# A helical minibinder on a Mesorhizobium DUF1828 protein

The binder covered a broad surface of the target, a DUF1828 domain-containing protein from Mesorhizobium. At one end, strands offered exposed hydrophobic side chains to the binder's first helix. At the other, target helices formed a nonpolar patch, rimmed with charges, that held its third helix. The second helix of the 94-residue binder and the loop after it lay between these sites.

Target sequence: MDHTANSVAKEVAQALSYARDTNGVPTVVTPLLYPGGGRVVLRMEQTPDGYIVSDFGSGRREAELMGGGHIYNQIARRAAERFAVRYDSHMIFDLEVPREALVAAAIAVGNASKSAVDATAEGLSEKRANDQRLVLWDILKGAFPNEPIHRGEKFTGHTDAWEFDAVVRLNDRPVLFELVTPYPAAVNSAIAKFLDVRDLGSEKTVRVAVPTVPEKTPHLSLLGRTARIISLDSPQEAFKLAA

Starting binder sequence: MSYDEFRLEYYKRLFSDYADQYGEEHGRSLEELKEALDELEELIEQGADDGEIEEGIEEMDEAMDDFMDEIDEDDFDDLSDDEIDDLFDRVLDR

Modelled complex:
Amino acid sequence: MDHTANSVAKEVAQALSYARDTNGVPTVVTPLLYPGGGRVVLRMEQTPDGYIVSDFGSGRREAELMGGGHIYNQIARRAAERFAVRYDSHMIFDLEVPREALVAAAIAVGNASKSAVDATAEGLSEKRANDQRLVLWDILKGAFPNEPIHRGEKFTGHTDAWEFDAVVRLNDRPVLFELVTPYPAAVNSAIAKFLDVRDLGSEKTVRVAVPTVPEKTPHLSLLGRTARIISLDSPQEAFKLAA
Amino acid sequence: MSYDEFRLEYYKRLFSDYADQYGEEHGRSLEELKEALDELEELIEQGADDGEIEEGIEEMDEAMDDFMDEIDEDDFDDLSDDEIDDLFDRVLDR
Repeated sequence: MDHTANSVAKEVAQALSYARDTNGVPTVVTPLLYPGGGRVVLRMEQTPDGYIVSDFGSGRREAELMGGGHIYNQIARRAAERFAVRYDSHMIFDLEVPREALVAAAIAVGNASKSAVDATAEGLSEKRANDQRLVLWDILKGAFPNEPIHRGEKFTGHTDAWEFDAVVRLNDRPVLFELVTPYPAAVNSAIAKFLDVRDLGSEKTVRVAVPTVPEKTPHLSLLGRTARIISLDSPQEAFKLAA
Repeated sequence: MSYDEFRLEYYKRLFSDYADQYGEEHGRSLEELKEALDELEELIEQGADDGEIEEGIEEMDEAMDDFMDEIDEDDFDDLSDDEIDDLFDRVLDR
């Protein structure tokens, strides 16, 4: 078994994509993945004017499966512009592609399709986070009806300035609220913020971590050593008493 | 196969999928979608001129958008161009 560097690279290159015939239609299965784990598959249809290269609507279908069909339409239109391909409200494609440009078109259509679905998934994740912030802000309006709720305000800790989801100031006592999703990176980020604020040594500052799903939140006891824990589903009175 | 025939094949498959999934609750809207699809198919089969076919495609796309707005309970506001560009920056620059 004699494998040179060129032999290994050739084997990998040949395995990354493959062609198949799906019901008489030539397709290329690319190495690109949608967020759901499916491959980006491109259809290549010969017409009298050249080739049509398309995702045949697979990107839109992926977005619909994750609940993002509406925003996908806007995102895919923008993806088509960014990659110099077309979007017809359903599929990402290119028209009148000469044979010698098929590889370039496949790359452009494939990247546009993948990036549109990736951006849709990112937008849905951001939308859910924003919805949870709205819930938090509504709770805080009820808990502190006579105080302004400063949203996304930076607060200077010992070493850095950190953005918090809400800051409420009670007679110049800052109360800092940060939503914590059950992601290890989100929990670690919140711990770092609260530790840096605690290191200021100000006894006036109140630090409140707000887990969105406390039963799934990793390192919750460590987080609780840096801030008071009040879950997002807690009654409004709990938030009021934290001050 | 022409581009118009290619688009029609896609719309037929999409309609079949939506009818299977939404037929019980959204039958009226599916009938409207089917009417737009049938009109487009007739234009293509008759060899209508490019302008008539383009109008049929626009009617089909409007019917699809209306259907999608109906089945989506609209938990999502429209994104601005800046918001979309920011999403692309995050996913392409990772």

All structures and effects described here came from a structure prediction model, and real binding may differ. Each variant was made from, and compared with, the working design, meaning the best one up to that point.

## The loop and the third helix

The first edit, L79N, replaced a binder loop leucine that lay against target I71 and I75 and made a backbone hydrogen bond to Q74. Computed binding went down sharply, and the binder could not be placed with confidence. Asparagine is close to leucine in size, but its polar amide probably made a poor partner for the isoleucines.

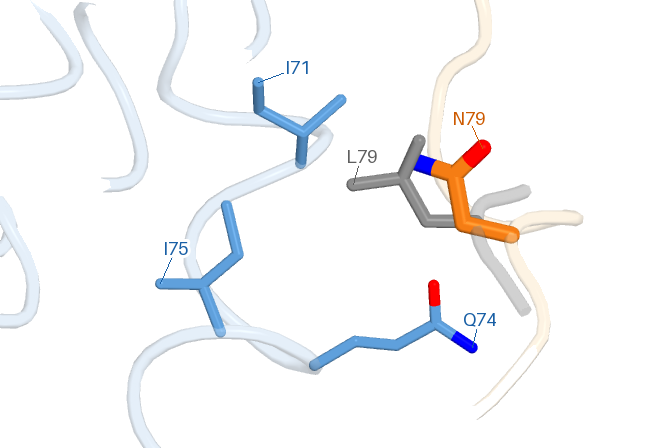
L79N beside target I71, Q74 and I75, with the old side chain in gray, the new one in orange and target residues in blue. These views use one predicted model apiece and draw its polar contacts as dashes; the text goes by what most predictions agree on, which may be fewer bonds.

D78Y and L87R came together. Binder D78 had hydrogen-bonded to target H70 and touched Q74, while L87, in the third helix, covered target A119, E122 and G123. The predicted effect was strongly negative, with no reliable pose. Arginine may have been hard to accommodate on that shallow surface, though either edit could have contributed.

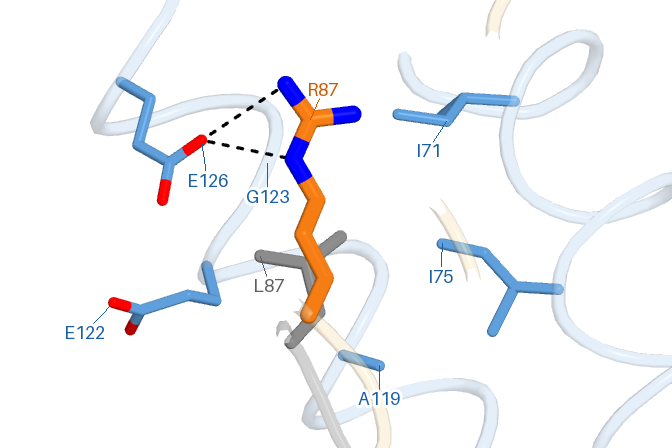
L87R with target I71, I75, A119, E122, G123 and E126.

Another variant combined L87F, at that same leucine, with D89R, which replaced the binder's salt-bridge partner for target R82. It came out behind in the prediction, and its placement was uncertain. Repulsion between arginines and crowding by the phenyl ring were both plausible causes.

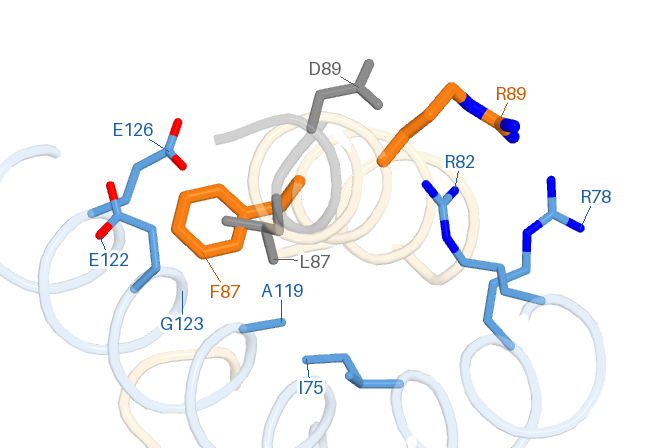
L87F and D89R laid onto the earlier design's pose, near target R78, R82, A119 and E122.

## The strand face and the charged rim

M1R and F6A altered the binder's N-terminal end. M1 had touched target E45, and F6, in the first helix, sat among target E45, I52, S54, F56 and M91. The variant was expected to be a much weaker binder. No dependable pose emerged; removing a well-surrounded ring seemed the likelier cause, but the edits were not separated.

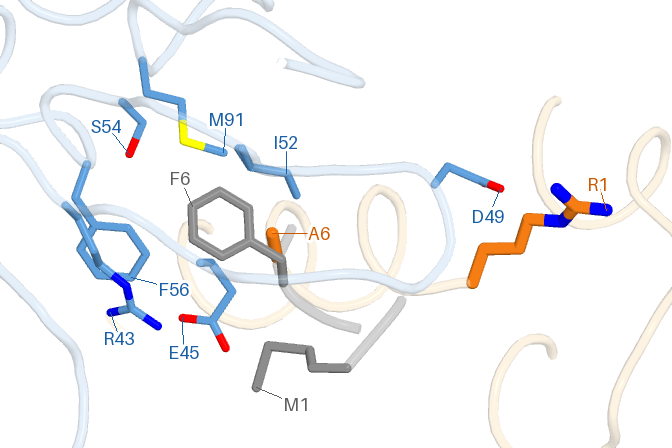
F6A and M1R laid onto the earlier design's pose, near target E45, I52, S54, F56 and M91.

R90K exchanged a third-helix arginine that formed salt bridges with target E122 and E126. Computed binding was essentially unchanged, and the starting sequence remained the working design. Lysine still paired with E126 and rested against E122, although the bridges from binder D89 to target R82 and binder R94 to target E122 disappeared. Either positive side chain apparently suited this acidic rim.

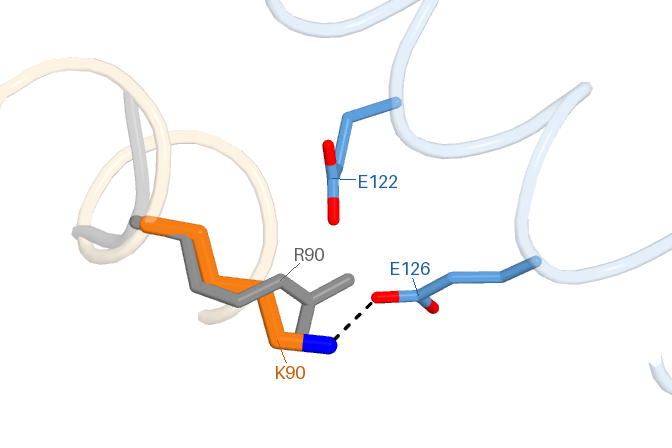
R90K with target E122 and E126.

Next came R7K and F76L. Binder R7 had formed a salt bridge with target D88 and leaned on M91, while F76, in the binder loop, touched target L124 and K127. The predicted effect was positive, and both edits entered the working design. K7 kept the bridge, and L76 contacted target I71 and K127. Binder Y10 and Y18 gained hydrogen bonds to target H90, which binder L14 now touched too, while binder E9 lost its bridge to target R43. The smaller side chains may have let the binder settle differently, but neither could be credited alone.

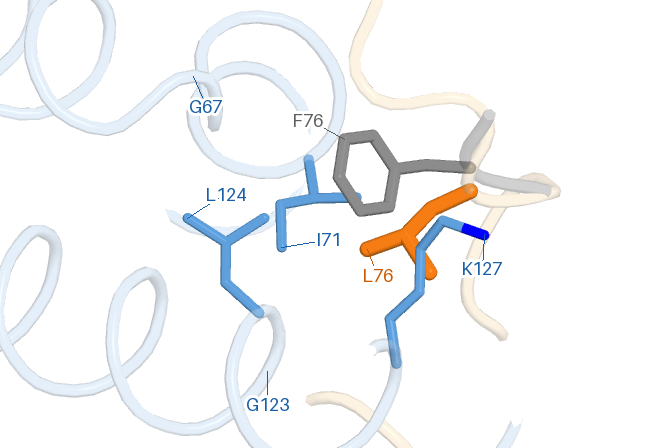
F76L among target G67, I71, G123, L124 and K127.

## The helical patch and the first helix

I84Q changed a third-helix isoleucine that nestled against target Q74, I75 and R78. Computed binding fell. Of those partners glutamine retained only Q74, suggesting that the site needed nonpolar bulk to cover I75 and the aliphatic stem of R78.

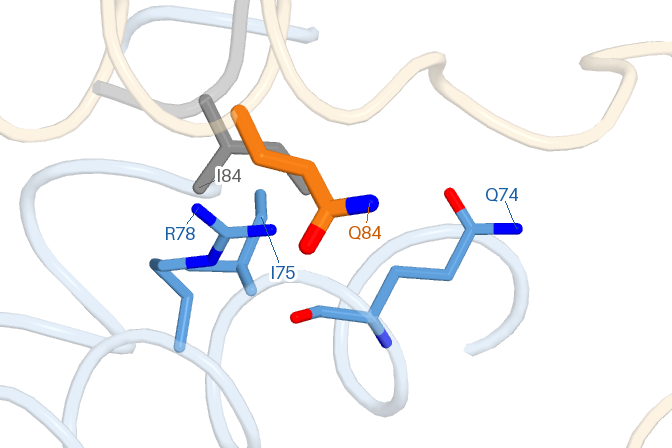
I84Q with target Q74, I75 and R78.

Y11K and L92Y involved peripheral binder residues: Y11 had only grazed target D88, and L92 had brushed target R82 and S115. The prediction put this pair behind the working design. K11 hydrogen-bonded to target S89, Y92 made little contact, and binder Y10 shifted from target H90 to S89. The first helix had apparently rearranged, though the contacts did not establish which edit was costly.

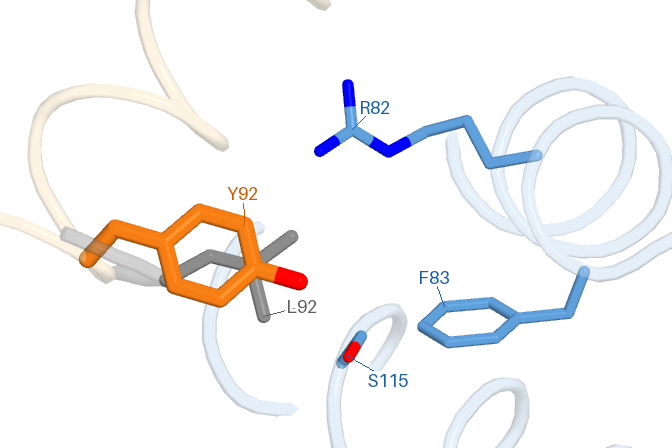
L92Y near target R82, F83 and S115.

Y3K and F6M both lay over the strands, where binder Y3 had covered target I52, F93 and L95, and F6 had met target E45, I52, F56 and M91. Computed binding dropped steeply, leaving no trustworthy pose. This hydrophobic face probably favored aromatic rings over flexible replacements, particularly a charged one.

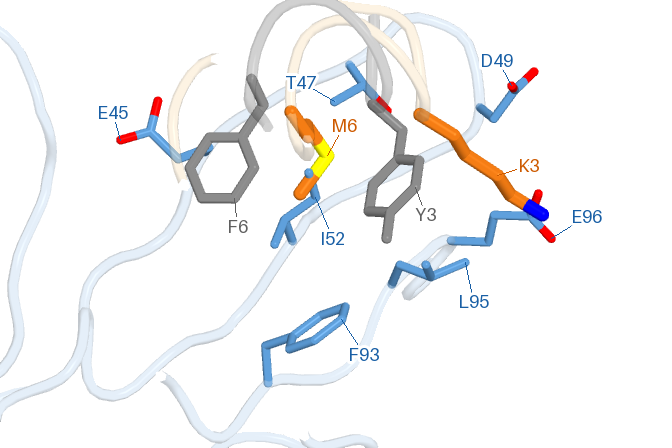
F6M and Y3K laid onto the earlier design's pose, near target E45, I52, F93 and L95.

D75W replaced a binder loop residue that scarcely reached target K127, and L87A shortened the leucine then resting on target E122 and G123. Together they had a negative predicted effect. W75 lay against target H70 and hydrogen-bonded to it, and A87 touched target A119. The new loop contact perhaps failed to repay the lost leucine packing, but binder Y10 and L14 also left target H90.

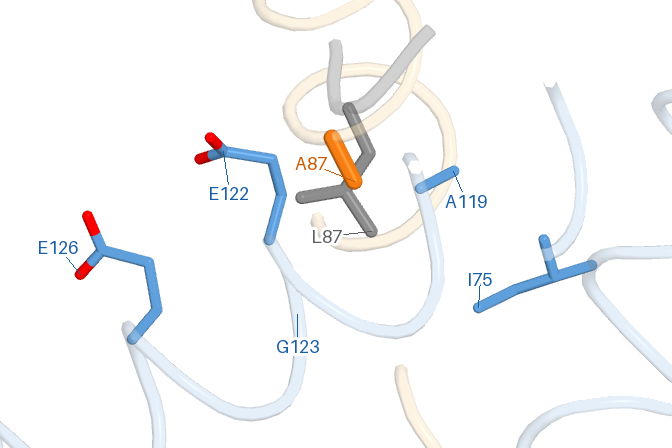
L87A with target I75, A119, E122, G123 and E126.

## Around the target's histidine loops

Y11R revisited the binder tyrosine at the edge of target D88. A weaker binder was predicted. R11 formed a salt bridge with D88, while binder K7 lost its own and Y10 lost its hydrogen bond to target H90. The arginine seemed to have taken over a neighbor's partner without adding anything overall.

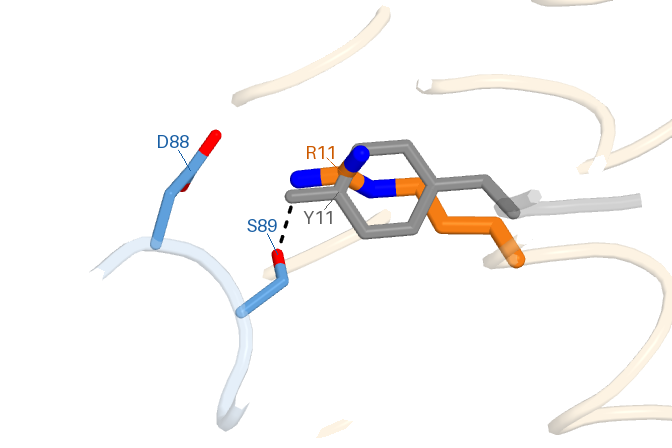
Y11R beside target D88 and S89.

D75E added a methylene to the binder loop aspartate that skimmed target K127. Computed binding went down. The glutamate found no stable partner, and binder Y10, L14 and Y18 lost interactions with target H90. The local contacts did not explain that distant response.

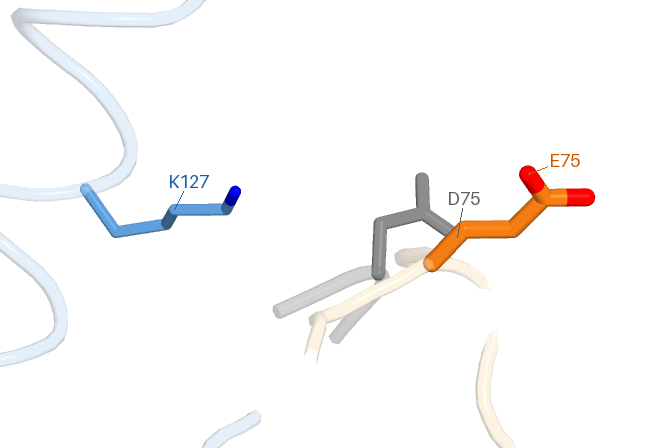
D75E near target K127.

R13I was then paired with L79N. Binder R13, in the first helix, had sat near the like charge of target R43, and L79 still covered target I71 and I75. The variant came out far behind in the prediction. I13 packed against target F56, while N79 kept the backbone hydrogen bond to target Q74 but lost both isoleucines. Given the earlier result for L79N alone, that missing packing was the likely cause.

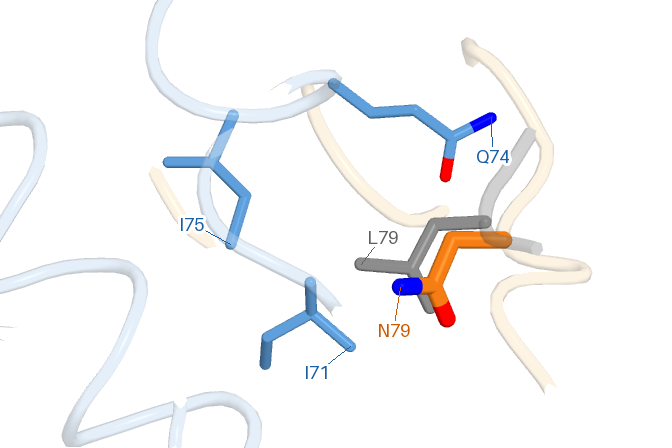
L79N with target I71, Q74 and I75.

D78Y, now on its own, replaced the binder aspartate that hydrogen-bonded to target H70 and lay against Q74. Its predicted effect was negative. Tyrosine lost the hydrogen bond and only brushed Q74, and binder D72 lost a salt bridge to target R60. A short hydrogen-bond acceptor apparently fitted better here. The larger drop alongside L87R suggested an added cost from that arginine, although the working design had since changed.

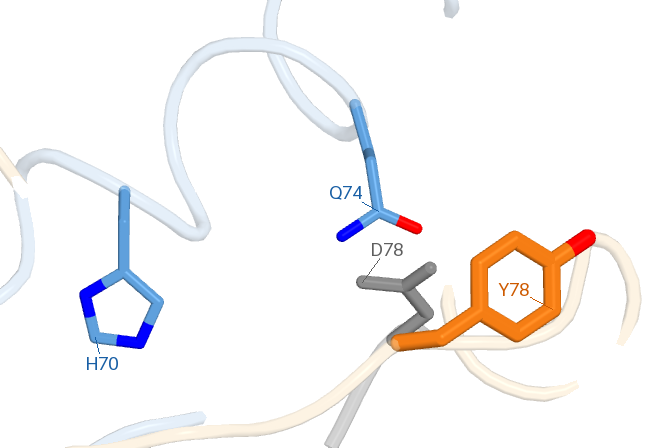
D78Y beside target H70 and Q74.

Y10F removed the hydroxyl from a first-helix tyrosine that touched target F56, H90 and M91 and hydrogen-bonded to H90. This variant was expected to bind more weakly. The ring kept its neighbors and added target G57, but the hydrogen bond was gone, and binder Y18 no longer packed against H90. The hydroxyl probably helped position the helix.

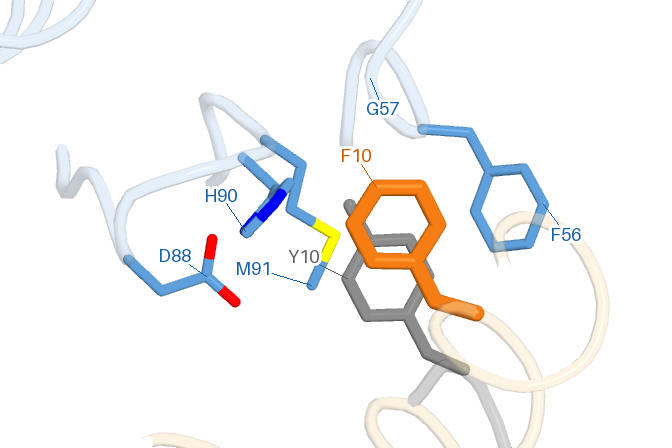
Y10F among target F56, G57, D88, H90 and M91.

## The strand face and the helical patch

F6M and Y11M put methionines into the first helix, where F6 had contacted target E45, I52, F56 and M91, and Y11 had hardly touched target D88. Computed binding declined. M6 retained only I52 and M91, and M11 just grazed target S89. Methionine seemed to cover less of the strand face than the ring had, although every variant that changed Y11 also fell behind.

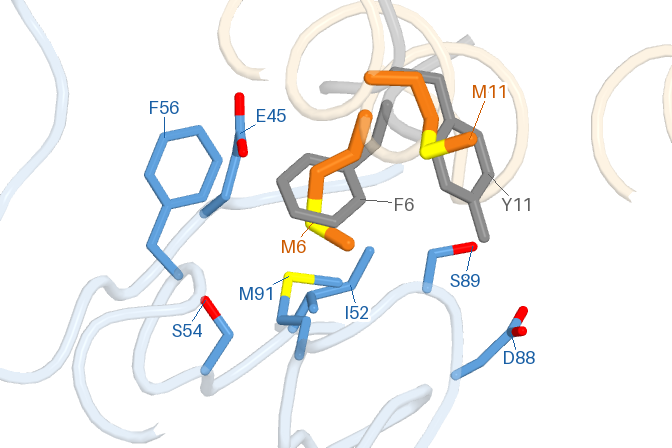
F6M and Y11M with target E45, I52, F56, D88, S89 and M91.

I84W returned to the binder isoleucine that lay against target Q74, I75 and R78. The predicted effect was strongly positive, and the edit joined the working design. Tryptophan touched the same residues, its broad ring probably covering them more fully, and the binder's pose shifted. Binder Y10 left target H90 to hydrogen-bond with the S89 backbone, binder D72 gained a hydrogen bond to H90, and binder K7 lost its bridge to target D88. In the binder loop, L76 now made the contacts with target I71, Q74 and I75 that L79 had made before. Some of the gain may have come from this wider rearrangement.

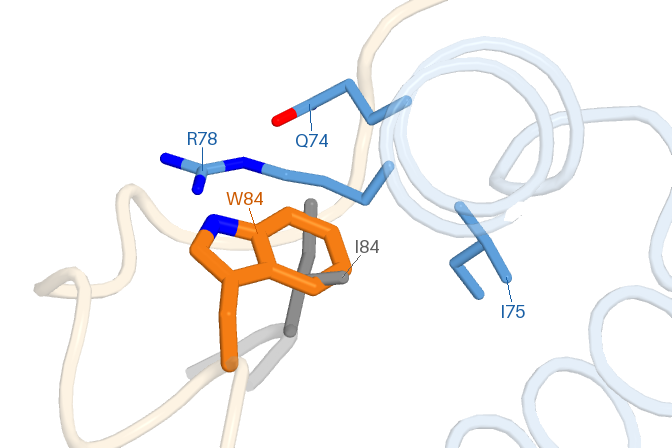
I84W with target Q74, I75 and R78.

Y10A and D72E followed. Binder Y10 had packed among target F56, G57, S89 and M91 while bonding to the S89 backbone, and D72, in the binder loop, had hydrogen-bonded to target N73 and H90. The variant was expected to be a far weaker binder and had no convincing pose. Alanine presumably left a gap where the ring had been, though the longer acid may also have disturbed the loop.

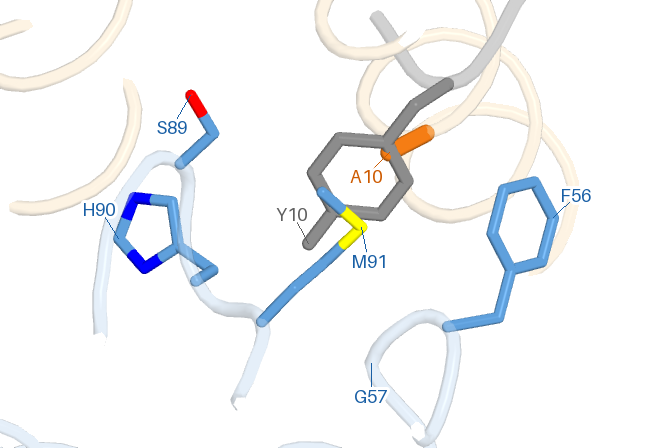
Y10A among target F56, G57, S89, H90 and M91.

## The interface as a whole

The best design carried R7K, F76L and I84W, and it came out far ahead of the start in the prediction, with a confidently modelled interface.

Final binder sequence: MSYDEFKLEYYKRLFSDYADQYGEEHGRSLEELKEALDELEELIEQGADDGEIEEGIEEMDEAMDDFMDEIDEDDLDDLSDDEWDDLFDRVLDR

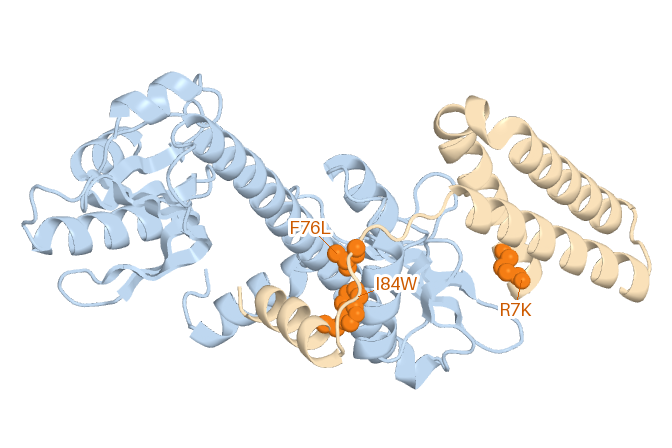
The final complex, with the target in pale blue, the binder in pale orange and the side chains changed by R7K, F76L and I84W as orange spheres.

The predictions favored a binder with hydrophobic anchors at both ends of this surface. On the strand side, that meant aromatic rings at binder positions 3, 6 and 10, covering target I52, F56, M91 and F93. Tyrosine was preferred to phenylalanine at 10, while the evidence for 3 and 6 came from paired edits. On the helical side, the clearest preference was tryptophan at binder position 84, over target Q74, I75 and R78. It sat near binder L87, changed only in pairs, and F88, extensively packed but never varied. Target I71 and I75 were best met by a loop leucine, supplied first by binder position 79 and finally by 76.

Around these anchors, the favored design placed acids opposite target R78 and R82, hydrogen-bond partners by H70 and H90, and a positive residue at binder position 90, where arginine and lysine fared alike. The predictions argued against shrinking the anchors or making them polar, and against judging an edge edit by its new contact alone, since added bonds at binder positions 11 and 75 came with losses elsewhere.